# Design review: a minibinder for an outer membrane lipoprotein-sorting protein

The target is an outer membrane lipoprotein-sorting protein from Thermodesulfobacteriota. Its site is a broad, largely hydrophobic surface of strands, bordered by loops and helices.

Target sequence: MKAPIPNRFLTLFLFLLLIIPTPASTQERPGVKQGPDPRQVFTEMMKPYRELNDYTVRIHAKVNMPAIRIPDFSAILYFKKPDRFHIETRSFAPIPRDSGMFNPFQFDPEKNLITYLRTENLNGMLLDVFKVEPIETKALIRYYHVWIGGNPRRILQMESLSVKGTKGRVKLTYRTIEQGLEKWLLPEKVHVQLTFPEGMHNADASSFTAKDNPFSSGMRRLDDVSGEGEISLSYSEWQINTGLDDRLFQKDKK

The binder has 64 residues, with two helices joined by a loop.

Starting sequence: SDDSPEERKAYDKFYDPLYEFLEDVREDLDQTFATVGGAGNPHVGWVPVVYRIIERLMEKIRNR

The two are predicted to dock like this:
């Protein structure tokens, strides 16, 4: 007859196994690129504006397009949350925009692949550069590059490349607007550069004679420009959270 | 207003591609607005204004 093994030794053995500490993981993600989390950066950048319910701002615009001249002008931009805007100017008929045309989507990581590319030093400022790629195969933009820096963080530059080869570049400067006890970091200047597709420079603008100059009505010759269009916006006279009336954003009757 | 047929052909050969480029820019601006946020995002609030400027440039070309 075999004597049974006492349960007391089995219990002690199992209890000792439960006490063994698990080694801490020291390198769980070899080869992971170092850099700020894009979703966290974009989310944190937008947090200060959660209480931006409406605004009114004056915009001064300068337009320098090849072969087209429009005079400098001023406009008033009205915004109301979530997605309403209206642009009013003496230079154009006012045309309100509603949610149907410019839906204010938060940056949607379900629709875009966002990749940290690098950090650049630009004139003593560190800028984190992100690539934004639309996931949808029929998107008109191949990708964006977005430069984010400063404290609080802000977009300082964007570049875009369309599927048709159009390149856009935008540079932004900001100022702090104090209104009562509130401080708002808001755009001051926006400079937009548009690069024409290569084939457009081959238009025979130089074939025009002085008599036949099609640019006399404020149009410019293409050979007088670098093949780029430029739009400069200067923001002033910000008014924040004044309770704009919804009727300001109504479309004209049909 | 004293354009010959040859001058008008030269105008169209030049301005038709420019008009198409501006149409593409307008469509790109609409996607940019949808991708990076709306007019309530101060970082991209310039998009609606530039869109209107592009429309004005297109109108000026169309009425040449």
């Amino acid at each position: 007859m075999k004597a049974p093994i006492p349960n007391r030794f089995l219990t002690l053995f199992l209890f000792l196994l439960l006490i063994i500490p698990t080694p801490a993981s020291t390198q769980e993600r070899p080869g992971v690129k170092q850099g700020p989390d894009p979703r966290q950066v974009f989310t944190e950048m937008m947090k200060p504006y959660r209480e931006l319910n409406d605004y009114t701002v004056r915009i001064h615009a300068k337009v320098n397009m090849p072969a087209i001249r429009i005079p400098d002008f001023s406009a008033i931009l009205y915004f109301k949350k979530p997605d309403r805007f209206h642009i009013e100017t003496r230079s154009f008929a006012p045309i309100p925009r509603d949610s149907g045309m410019f839906n204010p989507f938060q940056f949607d990581p379900e629709k875009n692949l966002i990749t940290y590319l690098r950090t650049e030093n630009l004139n003593g400022m560190l800028l984190d550069v992100f690539k934004v790629e639309p996931i949808e195969t029929k998107a008109l933009i191949r990708y964006y590059h977005v430069w984010i820096g400063g404290n609080p963080r802000r977009i300082l530059q964007m570049e875009s490349l369309s599927v048709k080869g159009t390149k856009g570049r935008v540079k932004l400067t900001y100022r702090t607007i104090e209104q009562g006890l509130e401080k708002w970091l808001l755009p001051e200047k926006v400079h937009v550069q548009l690069t024409f597709p290569e084939g457009m420079h081959n238009a025979d603008a130089s074939s025009f004679t002085a008599k036949d100059n099609p640019f006399s009505s404020g149009m410019r010759r293409l050979d007088d420009v670098s093949g780029e269009g430029e739009i400069s916006l200067s923001y002033s006279e910000w008014q924040i959270n004044t309770g704009l009336d919804d009727r300001l954003f109504q479309k004209d009757k049909k | 207003s004293d354009d010959s047929p040859e001058e008008r052909k030269a105008y169209d050969k030049f301005y038709d591609p420019l008009y198409e480029f501006l149409e593409d820019v307008r469509e790109d601006l609409d996607q940019t607005f949808a991708t990076v946020g709306g007019a309530g995002n101060p970082h991209v609030g310039w998009v609606p204004v530039v869109y209107r400027i592009i429309e004005r440039l297109m109108e000026k070309i169309r009425n040449r």

All structures and binding outcomes here are computed, and none has been checked by experiment.

## The connecting loop and the helices on either side

Round 1 tests F33N/H43Y, and the binder is predicted to be far looser than the starting design. Binder Phe33 originally rests on target Phe102 and Asn103, while binder His43 sits among target Met45, Tyr49, Arg154 and Ile155 and hydrogen-bonds to Tyr174. The variant has no reliable pose. Lost hydrophobic surface at 33 or crowding at 43 could be responsible, and neither mutation is kept.

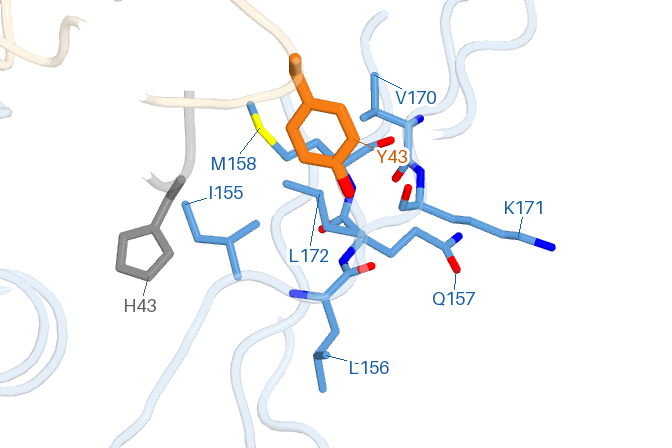
H43Y overlaid on the earlier pose near target Ile155, Met158 and Leu172, with the old side chain gray, the new one orange and target residues blue. Each close-up shows one of several predicted models, with close polar atoms joined by dashes; only those that persist from model to model count as bonds in the text.

Round 2, L57F, is classed as strongly affinity-reducing in the prediction. Leu57, on the binder's second helix, fits against target Val63, Met65, Ile68 and Ile70. The variant cannot be placed with confidence, which suggests that this patch accepts a branched side chain but has no room for a rigid ring.

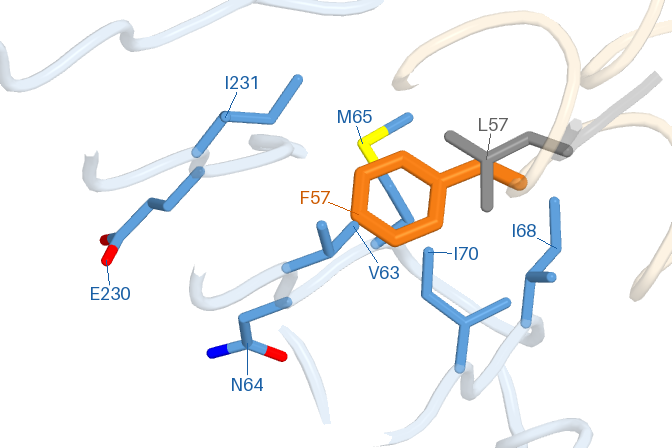
L57F overlaid on the earlier pose, with target Val63, Met65, Ile68 and Ile70.

Should the binder carry round 3's Q31V/P42F, its predicted affinity falls sharply. Binder Gln31 hydrogen-bonds to the backbone of target Leu140 and Ile141, and binder Pro42 nestles among target Tyr49, Leu52, Leu186 and Pro187. Valine has no polar side chain, and phenylalanine adds bulk while removing proline's restraint on the loop. With no dependable pose, either could be the cause.

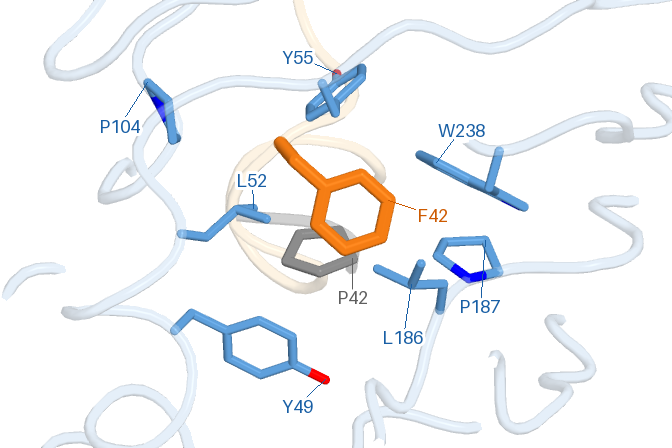
P42F among target Tyr49, Leu52, Leu186 and Pro187.

If G38Y goes ahead in round 4, the running best is expected to be matched. Gly38 in the binder's loop only grazes target Pro104 and Phe105, whereas tyrosine reaches target Met46 and Phe107. The added packing brings no clear benefit, so the starting design stays.

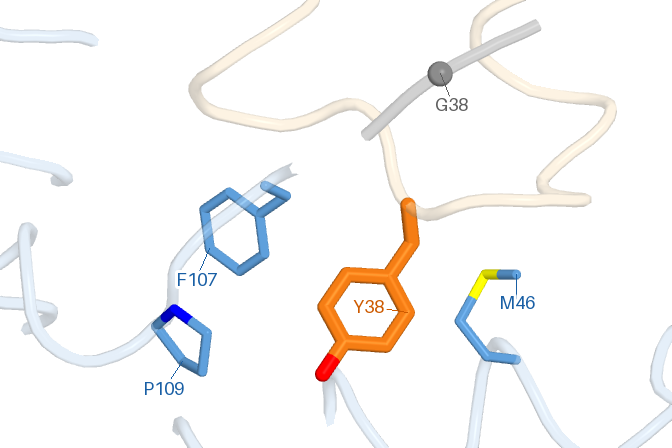
G38Y near target Met46 and Phe107, with the old binder overlaid on the new pose.

## The target loops around Ile141 and Ile68

Round 5 tests D28N, and the binder is predicted to be tighter than the running best. Both side chains lie on the first helix against target Ile141. Nearby, binder Asp24 trades its salt bridge with target Lys164 for hydrogen bonds to Ser162 and Thr166. A neutral amide is probably easier to bury beside isoleucine than a carboxylate. D28N is carried forward.

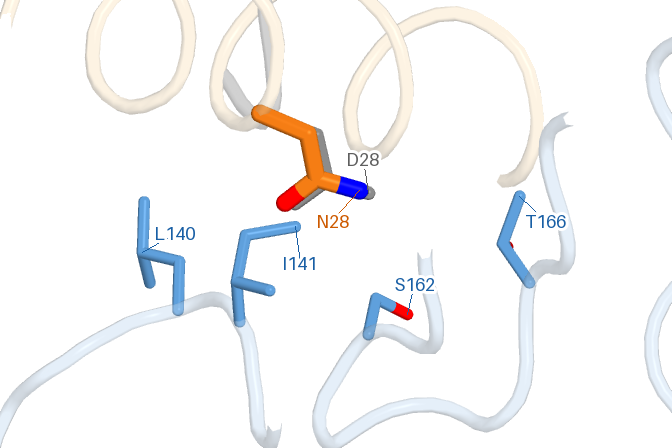
D28N beside target Ile141, Ser162 and Thr166.

Round 6, N28L, is computed to be affinity-neutral. Leucine keeps the contact with target Ile141 and adds Ser160 and Ser162. Since amide and hydrocarbon fare alike, the absence of negative charge seems to matter more than extra packing. The binder keeps Asn28.

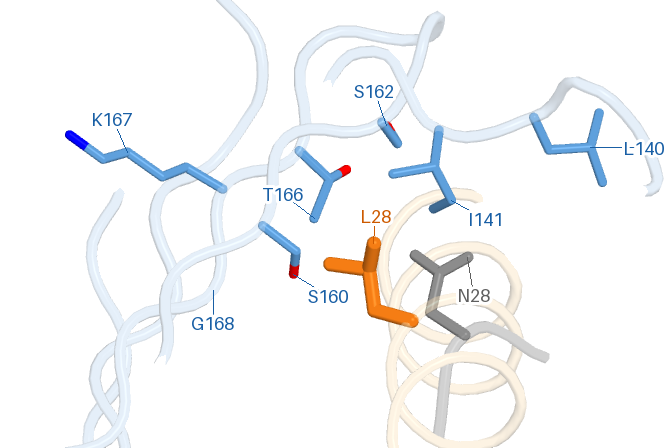
N28L beside target Ile141, Ser160 and Ser162.

Should the binder take Q31L/K60Y in round 7, its predicted affinity falls. Binder Leu31 still touches target Ile141, and binder Tyr60 still touches target Ile68. However, both positions give up hydrogen bonds to the target's backbone, 31 at Leu140 and Ile141 and 60 at Arg69. The pair is dropped.

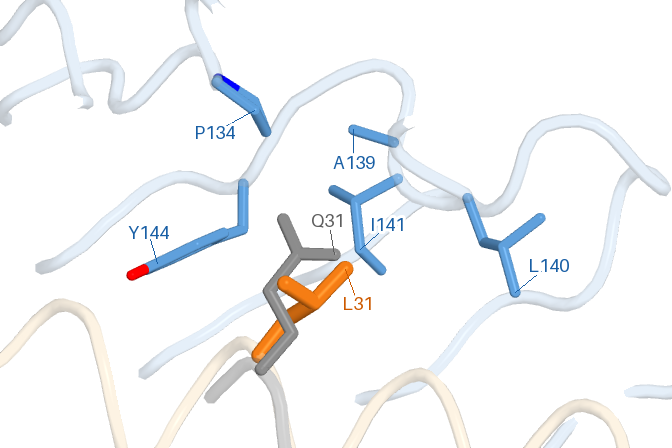
Q31L beside target Leu140, Ile141 and Tyr144.

If K60Y goes ahead alone in round 8, the running best remains the better predicted binder. Tyrosine again lies on target Ile68 without lysine's bond to the Arg69 backbone, suggesting that the flexible donor is valuable. This mutation could account for the previous result, leaving the cost of Q31L unsettled.

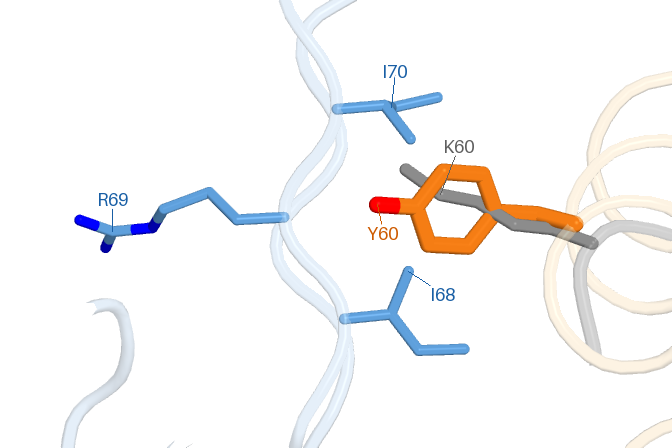
K60Y beside target Ile68, Arg69 and Ile70.

## The Tyr144 strand and the binder's helical faces

Round 9 tests F14W/T35G, and the binder is predicted to be far looser than the running best. Binder Phe14 spreads across target Ala67, Ala203, Ala205, Phe208, Pro214 and Phe215, while tryptophan meets only Phe208 and Leu222. Glycine at binder position 35 loses threonine's packing on target Tyr144 and may destabilize the first helix. The two effects cannot be separated.

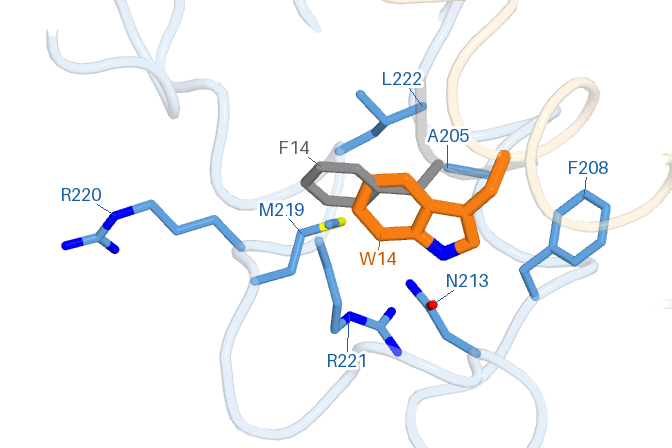
F14W near target Ala205, Phe208 and Leu222.

Round 10, V36F/R52M, is classed as affinity-enhancing in the prediction. Binder Val36 touches only target Met158, but phenylalanine also reaches Phe42, Val132, Tyr144 and Val146. Binder Met52 gives up arginine's bond to the target's Pro96 backbone, keeps Ile87 and Ile95, and adds Phe73, Thr89 and Phe92. Fuller hydrophobic packing plausibly helps at either position, and both mutations are carried forward.

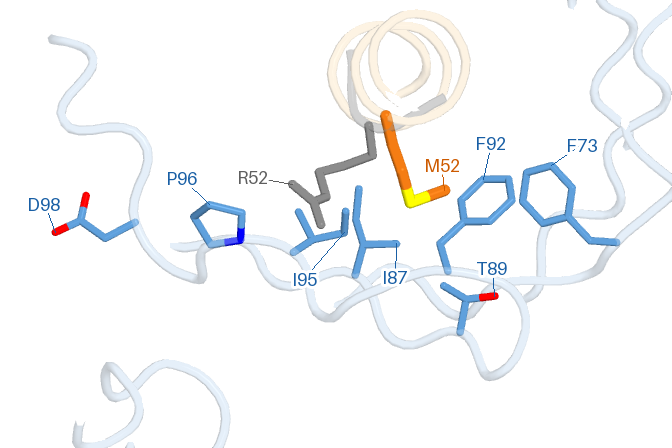
R52M among target Phe73, Ile87, Phe92 and Ile95.

Should the binder carry D30K in round 11, its predicted affinity holds steady. Binder Asp30 leans on target Met101, while lysine merely brushes target Phe102. Tolerance of a charge reversal suggests that this position contributes little, and aspartate stays.

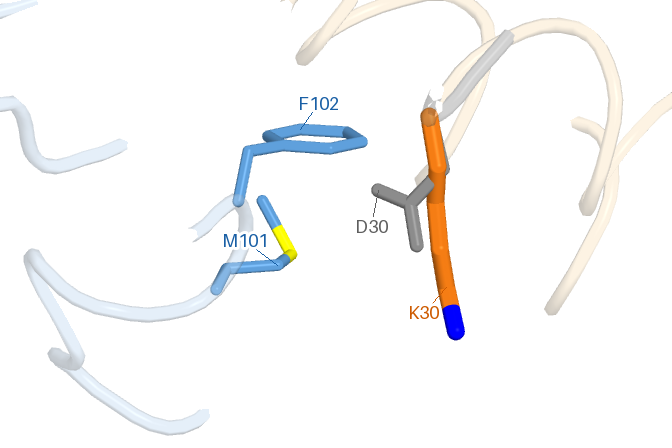
D30K beside target Met101 and Phe102.

## The binder's second helix and chain ends

If D3L/G45S goes ahead in round 12, the running best is predicted to be outperformed. Both original residues scarcely reach the target. Binder Leu3 now rests on target Phe215, and binder Ser45, at the start of the second helix, hydrogen-bonds to target Tyr235. The backbone of binder Ala39 also gains a bond to target Tyr55. Either mutation could supply the benefit, and both are kept.

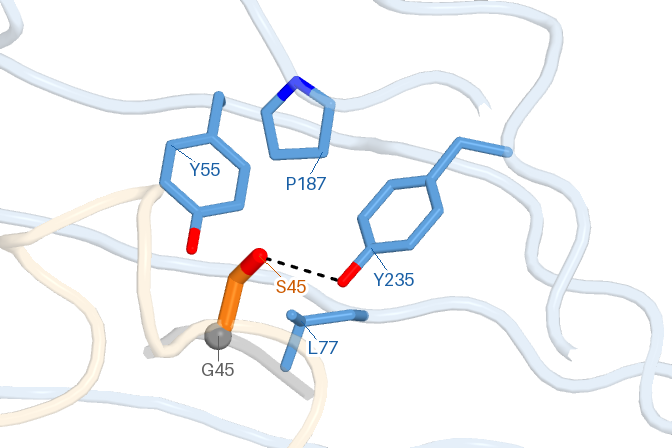
G45S near target Tyr55, Leu77 and Tyr235.

Round 13 tests M52H, with predicted binding on par with the running best. Methionine's packing on target Ile87 and Phe92 gives way to a hydrogen bond with Thr89 and contact with Ser91. The polar gain may offset the hydrophobic loss, and the binder retains Met52.

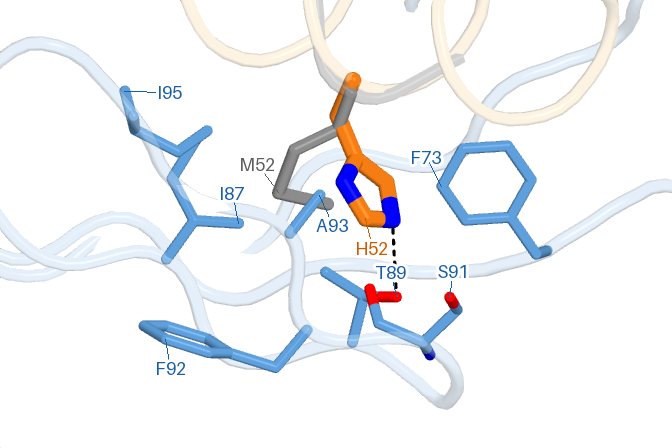
M52H among target Ile87, Thr89, Ser91 and Phe92.

Round 14, R64F, is modelled as affinity-neutral and is not adopted. The binder's terminal arginine has no stable partner, whereas phenylalanine finds target Phe215. A contact made from a mobile chain end may be worth little.

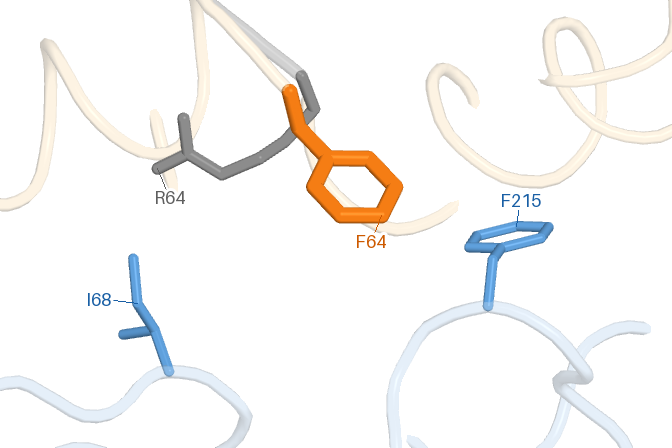
R64F near target Ile68 and Phe215.

## Along the binder's first helix

Should the binder take Y11G/F36I in round 15, its predicted affinity falls. Glycine removes the contact between binder Tyr11 and target Phe215 and may weaken the helix. Binder Ile36 keeps target Val132, Tyr144 and Met158 but no longer reaches Val146. Losing either aromatic ring could explain the decline, and both rings stay.

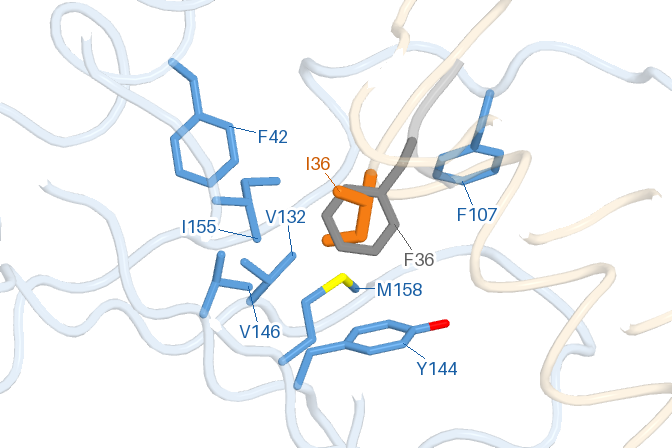
F36I among target Val132, Tyr144, Val146 and Met158.

If D24E/Q31E goes ahead in round 16, the running best is expected to be equalled. Binder Glu24 preserves the hydrogen bonds to target Ser162 and Thr166, and binder Glu31 is modelled with those to the target backbone at Leu140 and Ile141. The largely unchanged network fits the result, and neither mutation is kept.

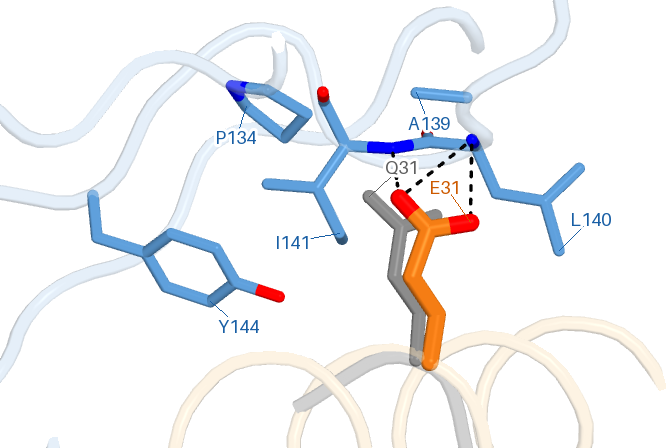
Q31E beside target Ala139, Leu140 and Ile141.

Round 17 tests T35I/M52A, and predicted binding is level with the running best. Binder Ile35 keeps target Tyr144 and adds Phe107, while binder Ala52 nearly loses touch with target Ile87 and Phe92. Either the changes cancel or methionine's packing matters little. The running best stays.

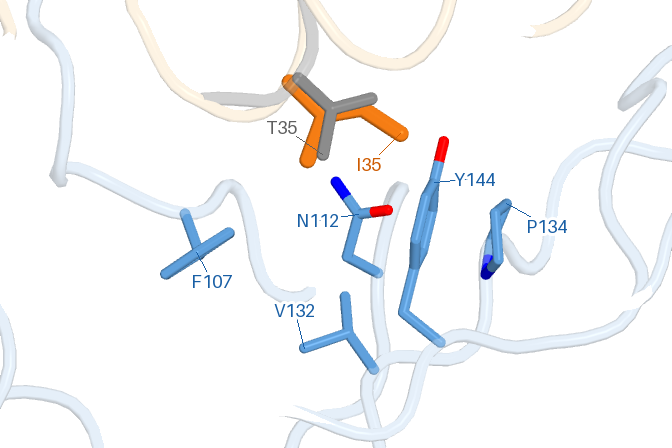
T35I near target Phe107 and Tyr144.

Round 18, D24N/F33I, is classed as affinity-neutral in the prediction. Binder Asn24 keeps the hydrogen bond to target Thr166 but loses that to Ser162, and binder position 33 moves from target Phe85 to Met101. A new salt bridge between binder Glu27 and target Lys164 may compensate. The pair is not adopted.

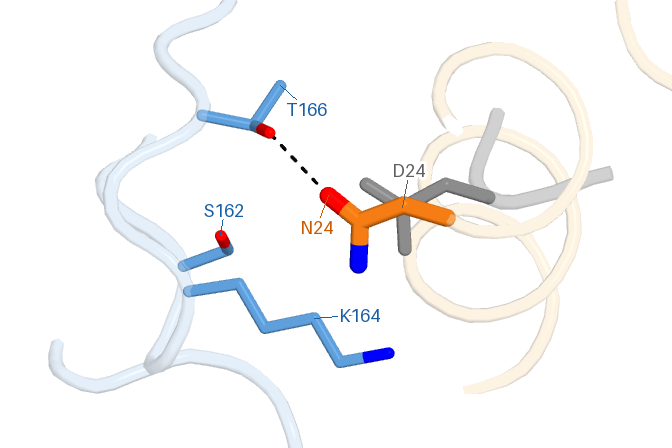
D24N beside target Ser162, Lys164 and Thr166.

## The whole interface

The overall best is the round 12 design, carrying D3L/D28N/V36F/G45S/R52M. Its interface is modelled with confidence, and its predicted binding is far better than that of the start.

Final sequence: SDLSPEERKAYDKFYDPLYEFLEDVRENLDQTFATFGGAGNPHVSWVPVVYMIIERLMEKIRNR

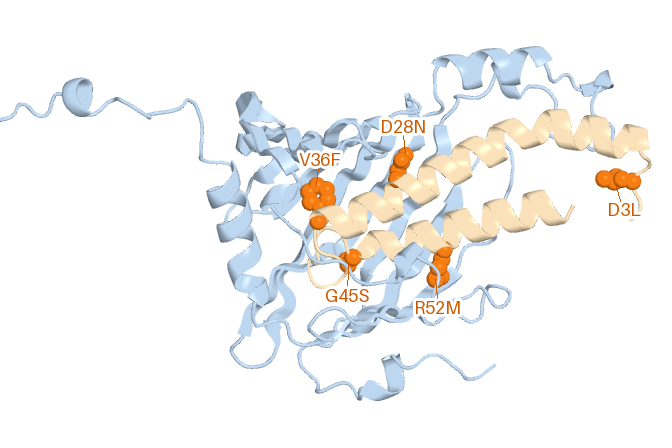
The final complex, with the target pale blue, the binder pale orange and side chains that differ from the start as orange spheres.

The predictions favor extensive hydrophobic packing, with binder aromatics at 11, 14, 21, 36 and 46 and leucine at 57. Phe21 and Trp46 are never varied, so their importance is inferred from contacts alone. In the binder's connecting loop, Pro42 and His43 appear worth preserving, although each is tested only in a pair.

The favored binder also has an uncharged residue at 28, lysine at 60 to reach the target's backbone, and hydrogen-bonding side chains at 24 and 31. Phe36 with Met52, and Leu3 with Ser45, are supported as pairs. Positions 30, 38, 52 and 64 tolerate quite different side chains. The predictions argue against phenylalanine at 57, tyrosine at 60 and aspartate at 28 and, less certainly, against larger rings at 14, 42 or 43 and glycine within the first helix.